# A nanobody against S-adenosylmethionine tRNA ribosyltransferase

The target is a bacterial S-adenosylmethionine tRNA ribosyltransferase.

Target sequence: MAAQNNDTRGSNRDVRTAIMQLLAARGPDKTICPSEAARRVRPDAWRPLLPIVREAAGQLAAAGTIVVQQGDRTVDVADARGPIRLALASGKSQQQNSQDEKPDP

Starting nanobody, numbered sequentially: QVQLQESGGGLVQPGGSLRLSCAASGSIASLAVMGWYRQPPGKQREWVATILRSGETFYADSVKGRFAISRDNAKNTVYLQMNDLKPEDTAVYYCNAIERGGSSWGQGTQVTVSS

This is the structural model for those sequences.
Amino acid sequence: MAAQNNDTRGSNRDVRTAIMQLLAARGPDKTICPSEAARRVRPDAWRPLLPIVREAAGQLAAAGTIVVQQGDRTVDVADARGPIRLALASGKSQQQNSQDEKPDP
Amino acid sequence: QVQLQESGGGLVQPGGSLRLSCAASGSIASLAVMGWYRQPPGKQREWVATILRSGETFYADSVKGRFAISRDNAKNTVYLQMNDLKPEDTAVYYCNAIERGGSSWGQGTQVTVSS
């Protein structure tokens, strides 16, 4: 539901950009957490952006641009419970839920 | 694993331009993420620009507005057009590609902007 009064359209674009900028800047062997992307977009009011970050991560993962991880597993963000990490799709993605090694921390 | 070879580096005066090329040994059409990184003297490698398979581009703040990344799938090449070069742009520039077998890096090309 639309529980937050944020500009969802602009926030989704800004969040997607933040994800890509952070991942690229950190390097293809590292990961980020969703709050890092949210804080980059809105440092003072970032928590309401967290659901939007998860949505953007799902879109980027579906496009093959990133992978979503929990521990050392690639997961579908829609099925994930608890903390996730985002990474550029570094070629360890054997598609779906293969138990690949985590991209470099 | 795609093999990458950068070219186009050199010595240029501040305010000048260079175009770097990254030639791939195979098709780049399916590669989701390609980009440029640079390593300034005595510093860690840092991100410069990224281009997605879709053609969408992203830039580090320090180069936005001056650099442009592009790709030519028919030539299996990614380019970095560098304009308004500054001494702080001096670095070895590396091309990077992400594919199913892992992350691939070129050997680098030196860019020197004389102060």

All structures and binding effects here are computational predictions, not experimental measurements.

## Arg100Asn and Gly102Glu

Arg100Asn with Gly102Glu likely disfavors complex formation strongly. Both CDR3 residues originally graze the target's Gly91, and Gly102 also its Ser90. The candidate has no reliable binding geometry, perhaps because the loop loses glycine's flexibility while turning more negative.

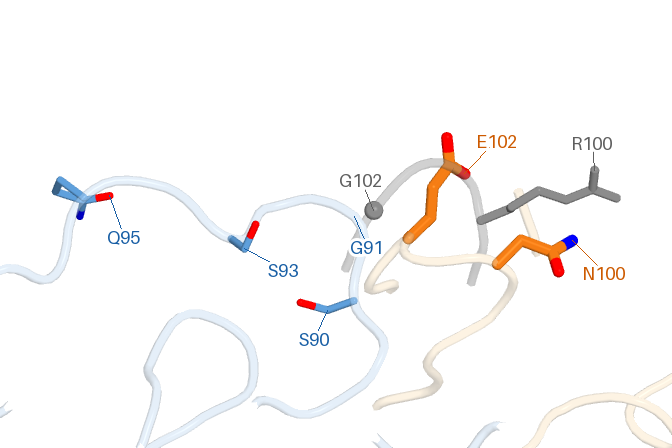
Arg100Asn and Gly102Glu near the target's Ser90 and Gly91, with old side chains gray, new ones orange and target residues blue. Throughout, dashed lines are the polar contacts of just the one model drawn; some don't hold up in repeat predictions, and the text doesn't count them.

## Leu52Met and Gly102Pro

With Leu52Met and Gly102Pro, the nanobody is predicted to bind much less strongly. Leu52 in CDR2 rests against the target's Thr65, but the candidate cannot be placed with confidence. Methionine may fit that surface less well, or proline may constrain CDR3.

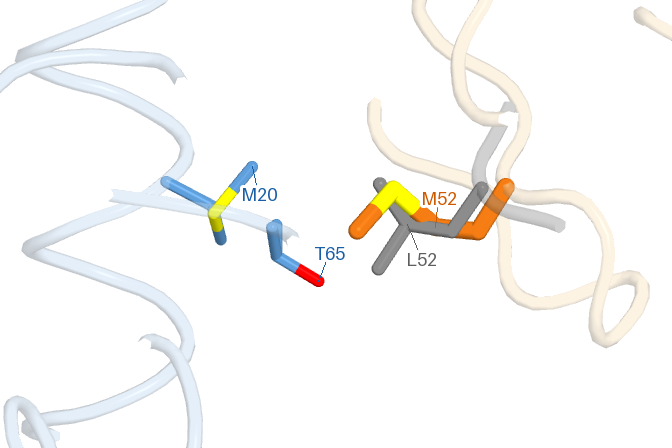
Leu52Met overlaid on the earlier pose, beside the target's Met20 and Thr65.

## Arg53Tyr and Ser103Val

The predicted effect of Arg53Tyr with Ser103Val is much weaker binding. In CDR3, Val103 turns a glancing contact into packing on the target's Pro28, and framework Tyr37 gains packing on target Ala24. In CDR2, however, Tyr53 loses arginine's hydrogen bond to the backbone of target Ala63, which may outweigh those gains.

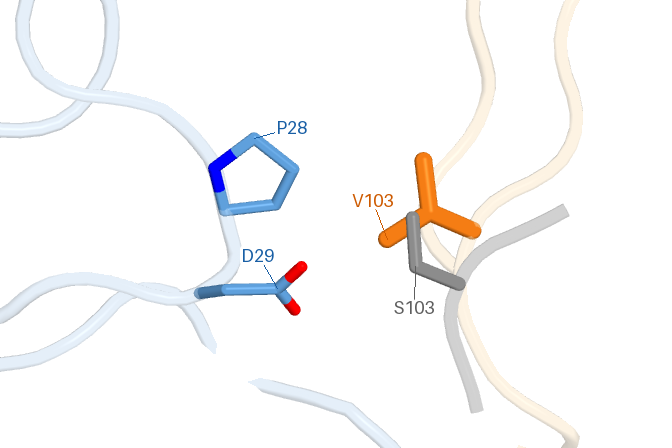
Ser103Val beside the target's Pro28 and Asp29.

## Glu56Gly and Glu99Tyr

Under Glu56Gly and Glu99Tyr, the modelled interaction is heavily disfavored. Glu56 in CDR2 forms a salt bridge with the target's Arg16, while Glu99 in CDR3 bonds backbone to backbone with target Gly91. No dependable pose remains, plausibly in part because glycine cannot supply the charge pair.

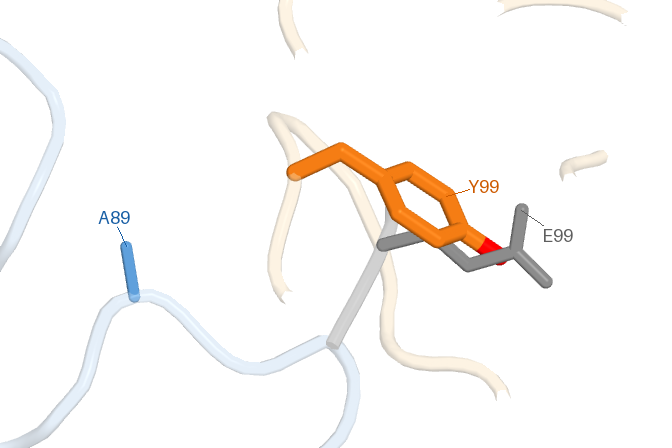
Glu99Tyr near the target's Ala89.

## Glu56Pro and Phe58Asp

Glu56Pro with Phe58Asp likely disfavors complex formation severely. The docking becomes uncertain as CDR2 gives up both its salt bridge and the ring of Phe58, which covers the target's Thr17 and Met20. A small, charged aspartate is probably a poor partner for that largely nonpolar patch.

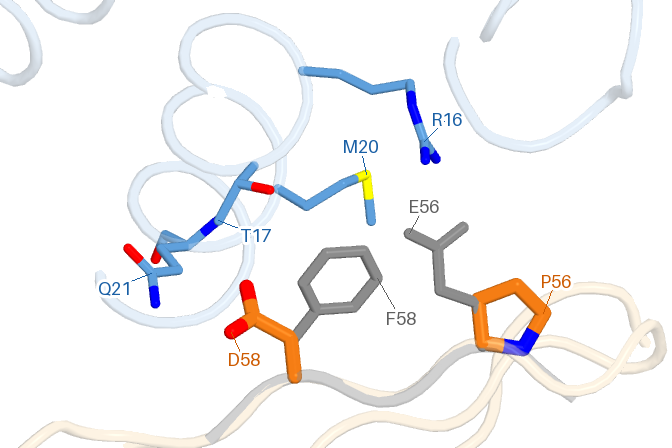
Glu56Pro and Phe58Asp overlaid on the earlier pose, with the target's Arg16, Thr17, Met20 and Gln21.

## Arg53Ile and Ser103Leu

If edited by Arg53Ile and Ser103Leu, the nanobody is expected to bind far less strongly. No clear binding mode emerges. Isoleucine's side chain cannot hydrogen-bond to the target's Ala63, and leucine may be too bulky where serine skims target Pro28, Asp29 and Ser90.

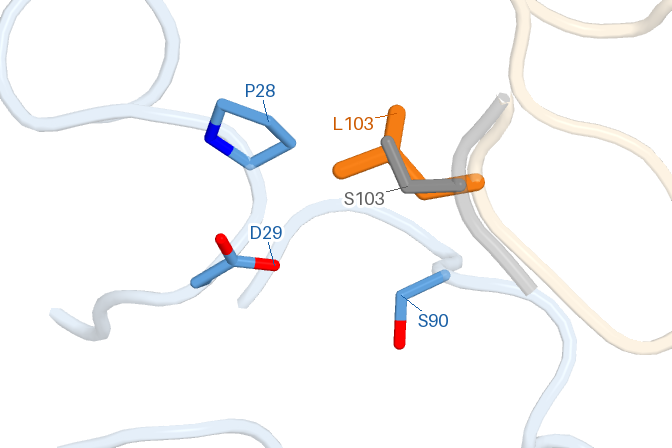
Ser103Leu overlaid on the earlier pose, near the target's Pro28, Asp29 and Ser90.

## Ile98Arg and Ser103Thr

Ile98Arg with Ser103Thr is predicted to make binding much weaker. Ile98 in CDR3 nestles among the target's Pro28, Leu88, Ala89 and Ser90. Arginine adds a hydrogen bond to the Pro28 backbone but retains packing only with Pro28 and Ser90. The nanobody shifts, Thr103 has no lasting contact, and framework Trp105 leaves Pro28. One polar bond seems poor compensation for this lost packing.

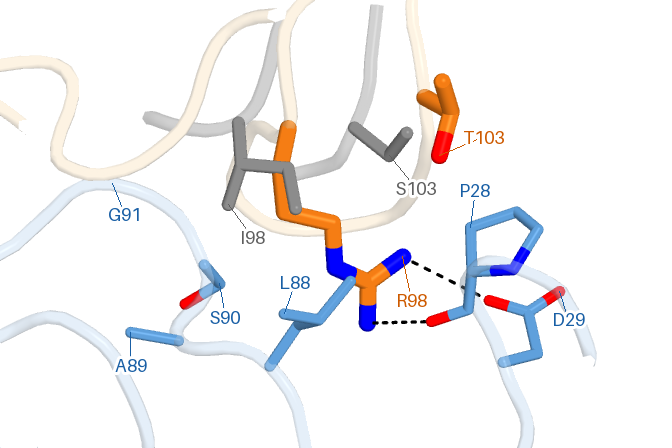
Ile98Arg and Ser103Thr with the target's Pro28, Asp29 and Leu88 through Gly91.

## Tyr59Asp and Glu99Lys

Under Tyr59Asp and Glu99Lys, the predicted interaction is essentially unaffected. Position 59 in CDR2 brushes the target's Gln21 either way. Lys99 trades the backbone bond to target Gly91 for a salt bridge with target Asp104, apparently without net benefit. The starting nanobody remains the current lead.

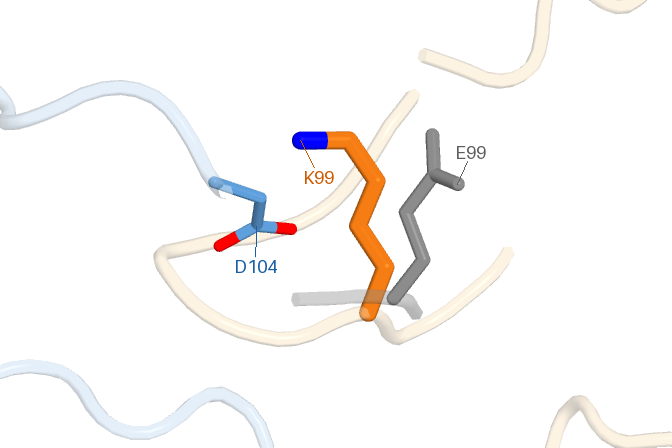
Glu99Lys with the target's Asp104.

## Glu99Lys and Gly102Ser

Glu99Lys with Gly102Ser likely favors complex formation, and this candidate becomes the current lead. Lys99 gives up the bond to the target's Gly91 and only skims its Ala89 and Ser90. Ser102 keeps glycine's light touch on Ser90 but not on Gly91. These contacts do not explain the gain, though a change in CDR3 conformation might.

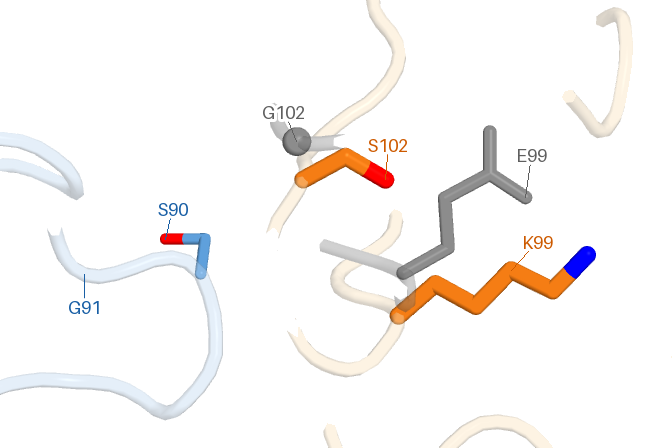
Glu99Lys and Gly102Ser near the target's Ser90 and Gly91.

## Phe58Arg and Ile98Val

With Phe58Arg and Ile98Val, the nanobody is expected to bind much less strongly than the current lead. Its placement becomes unreliable. Arginine replaces the ring over the target's Thr17 and Met20 with a positive charge near target Arg16, while the shorter valine may underfill the space beside target Leu88.

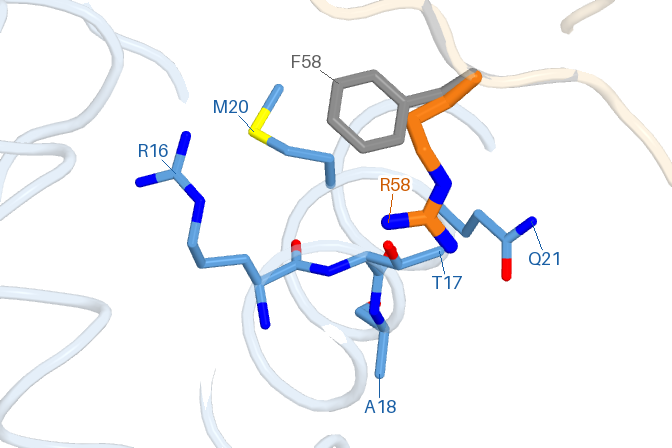
Phe58Arg overlaid on the earlier pose, with the target's Arg16, Thr17, Met20 and Gln21.

## Arg53Gly and Lys99Val

The expected effect of Arg53Gly with Lys99Val is weaker binding. Neither new residue holds a contact. Losing the hydrogen bond to the target's Ala63 seems more costly than losing lysine's faint contacts with target Ala89 and Ser90, but the pair does not separate them.

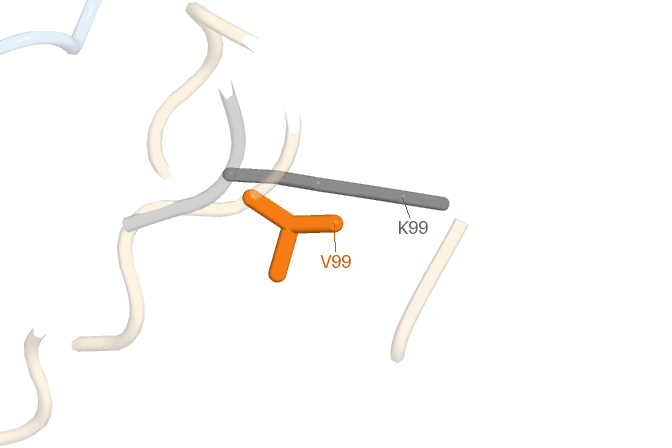
Lys99Val with the earlier binder overlaid on the new pose, and no target residue close enough to draw.

## Leu52Ile and Arg53Tyr

Under Leu52Ile and Arg53Tyr, the computed interaction is disfavored. Leucine's packing on the target's Thr65 dwindles to light contact with Met20 and Thr65, and tyrosine again lacks the bond to target Ala63. Both changes appear to loosen CDR2.

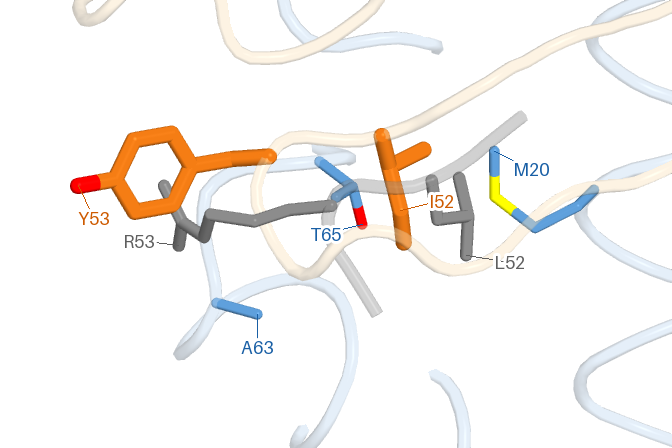
Leu52Ile and Arg53Tyr with the target's Met20, Ala63 and Thr65.

## Leu31Ile and Phe58Tyr

Leu31Ile with Phe58Tyr likely favors complex formation, and both mutations join the current lead. Position 31 in CDR1 has no persistent target contact before or after. Tyr58 preserves aromatic packing on the target's Thr17 and Met20 while adding a hydroxyl near target Arg16. That could help, although an indirect effect of Ile31 cannot be excluded.

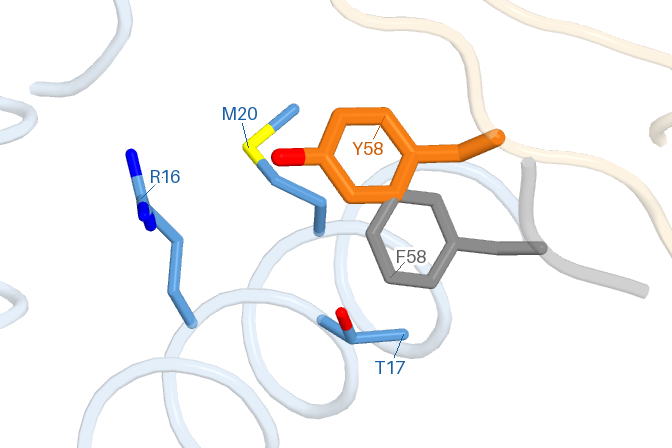
Phe58Tyr with the target's Arg16, Thr17 and Met20.

## Thr50Pro and Gly101Phe

If edited by Thr50Pro and Gly101Phe, the nanobody is predicted to bind far less strongly. In the current lead, Thr50 in CDR2 grazes the target's Ala24, and Gly101 in CDR3 bonds backbone to backbone with target Ala89. The candidate finds no convincing pose. Proline may distort its strand, and phenylalanine may disturb the backbone pairing.

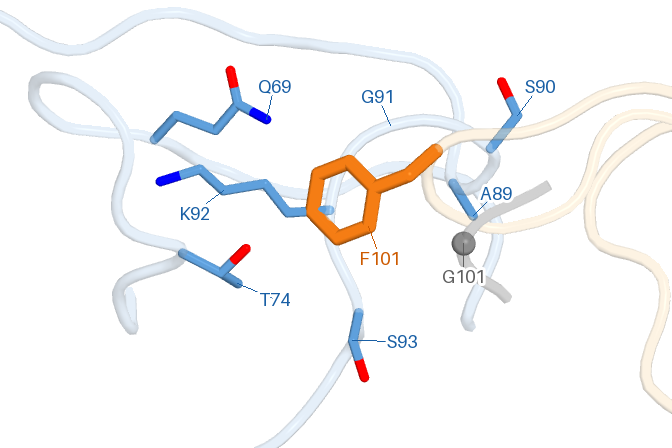
Gly101Phe overlaid on the earlier pose, near the target's Ala89 through Ser93.

## Leu52Val and Ser102Asp

Leu52Val with Ser102Asp is predicted to make binding much weaker. Val52 still lies against the target's Thr65, but Asp102 loses serine's touch on target Ser90, and both Ile98 and Gly101 release target Ala89. The losses cluster in CDR3, suggesting that aspartate unsettles the loop.

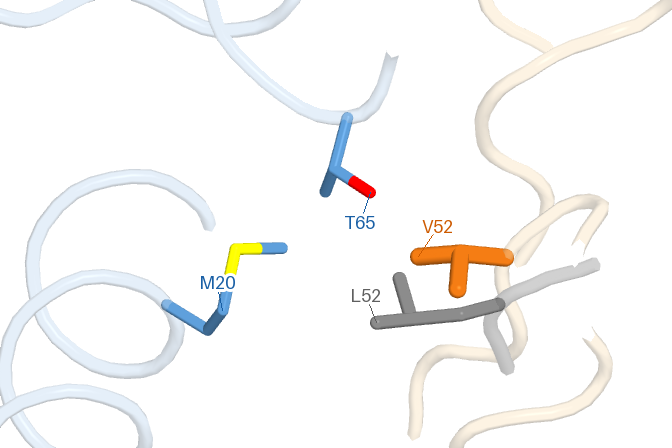
Leu52Val beside the target's Met20 and Thr65.

## Arg100Tyr and Gly101Phe

Under Arg100Tyr and Gly101Phe, the predicted interaction is disfavored. Tyr100 skims the target's Ala89 just as arginine does. Phe101 exchanges the backbone bond to Ala89 for packing on target Gln94, apparently a poor trade. A pose survives here, hinting that Thr50Pro contributes to the larger loss when it accompanies Gly101Phe.

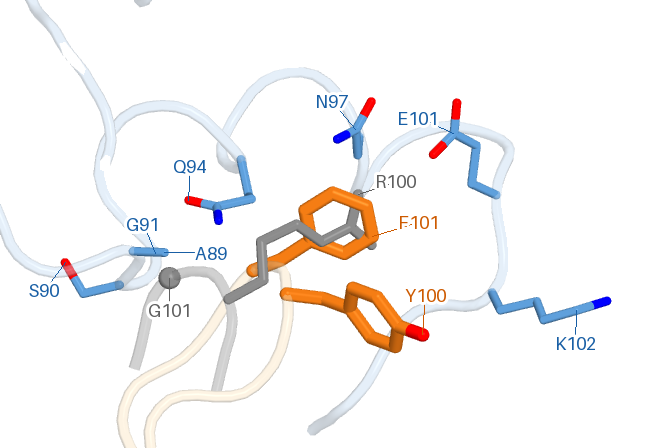
Arg100Tyr and Gly101Phe with the target's Ala89, Ser90, Gly91 and Gln94.

## Val33Leu and Met34Val

Val33Leu with Met34Val likely favors complex formation, and this CDR1 pair enters the current lead. Val33 packs against the target's Thr65, whereas the longer leucine lightly touches Met20, Thr65 and Leu88. Position 34 has no stable target contact in either form. Broader nonpolar coverage or altered packing within the nanobody could be responsible.

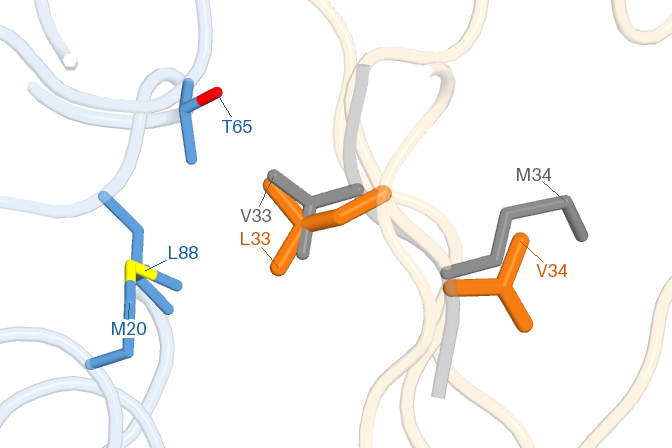
Val33Leu and Met34Val with the target's Met20, Thr65 and Leu88.

## Leu52Ile and Asn96Ser

With Leu52Ile and Asn96Ser, the nanobody is expected to bind much less strongly. Isoleucine again reduces packing on the target's Thr65 to a graze, and Ser96 in CDR3 loses asparagine's slight contact with target Pro28. Ile98 and Gly101 also detach from target Ala89, and Trp105 from Pro28. Asn96 may therefore support the loop despite touching little itself.

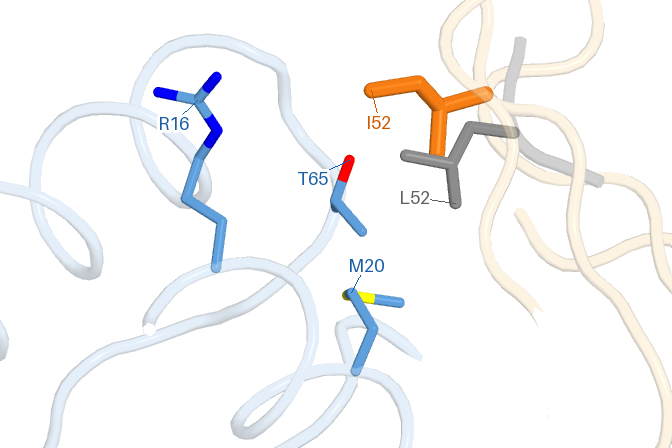
Leu52Ile with the target's Arg16, Met20 and Thr65.

## What the target wants from a binder

The best design carries Leu31Ile, Val33Leu, Met34Val, Phe58Tyr, Glu99Lys and Gly102Ser. Its interface is modelled with confidence, and its predicted binding is far better than that of the starting nanobody.

Final sequence: QVQLQESGGGLVQPGGSLRLSCAASGSIASIALVGWYRQPPGKQREWVATILRSGETYYADSVKGRFAISRDNAKNTVYLQMNDLKPEDTAVYYCNAIKRGSSSWGQGTQVTVSS

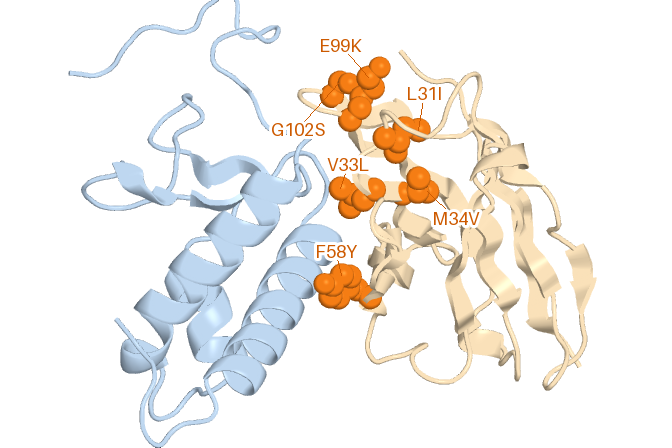
The final complex, with the target pale blue, the nanobody pale orange and the mutated side chains as orange spheres.

Along the target's helix, the predictions favor an acidic Glu56 opposite Arg16 and an aromatic residue at binder position 58 over Thr17 and Met20. In the final model, Tyr58 also hydrogen-bonds to target Arg16, and the backbone of Tyr59 to target Gln21. Framework Trp47 covers the target's Gln21, Ala24 and Ala25, while Tyr37 bonds to the Ala24 backbone.

Near the target's Thr65, the predictions favor leucine at binder positions 33 and 52. Keeping Arg53 also looks prudent, since every candidate replacing it fares worse, although its bond to target Ala63 is not among the final contacts.

In CDR3, they favor hydrophobic Ile98 against the target's Pro28 and Leu88 through Ser90, and Gly101 paired with the backbone of target Ala89. Ser103 and framework Trp105 complete the packing on target Pro28, with Asn96, Lys99 and Ser102 retained nearby.

Because every candidate changes two residues, individual preferences remain inferences. With that limit, the predictions argue against charge at binder positions 58 and 98, acidic residues at 102, bulk at 101, larger side chains at 103, and proline at 50, 56 or 102.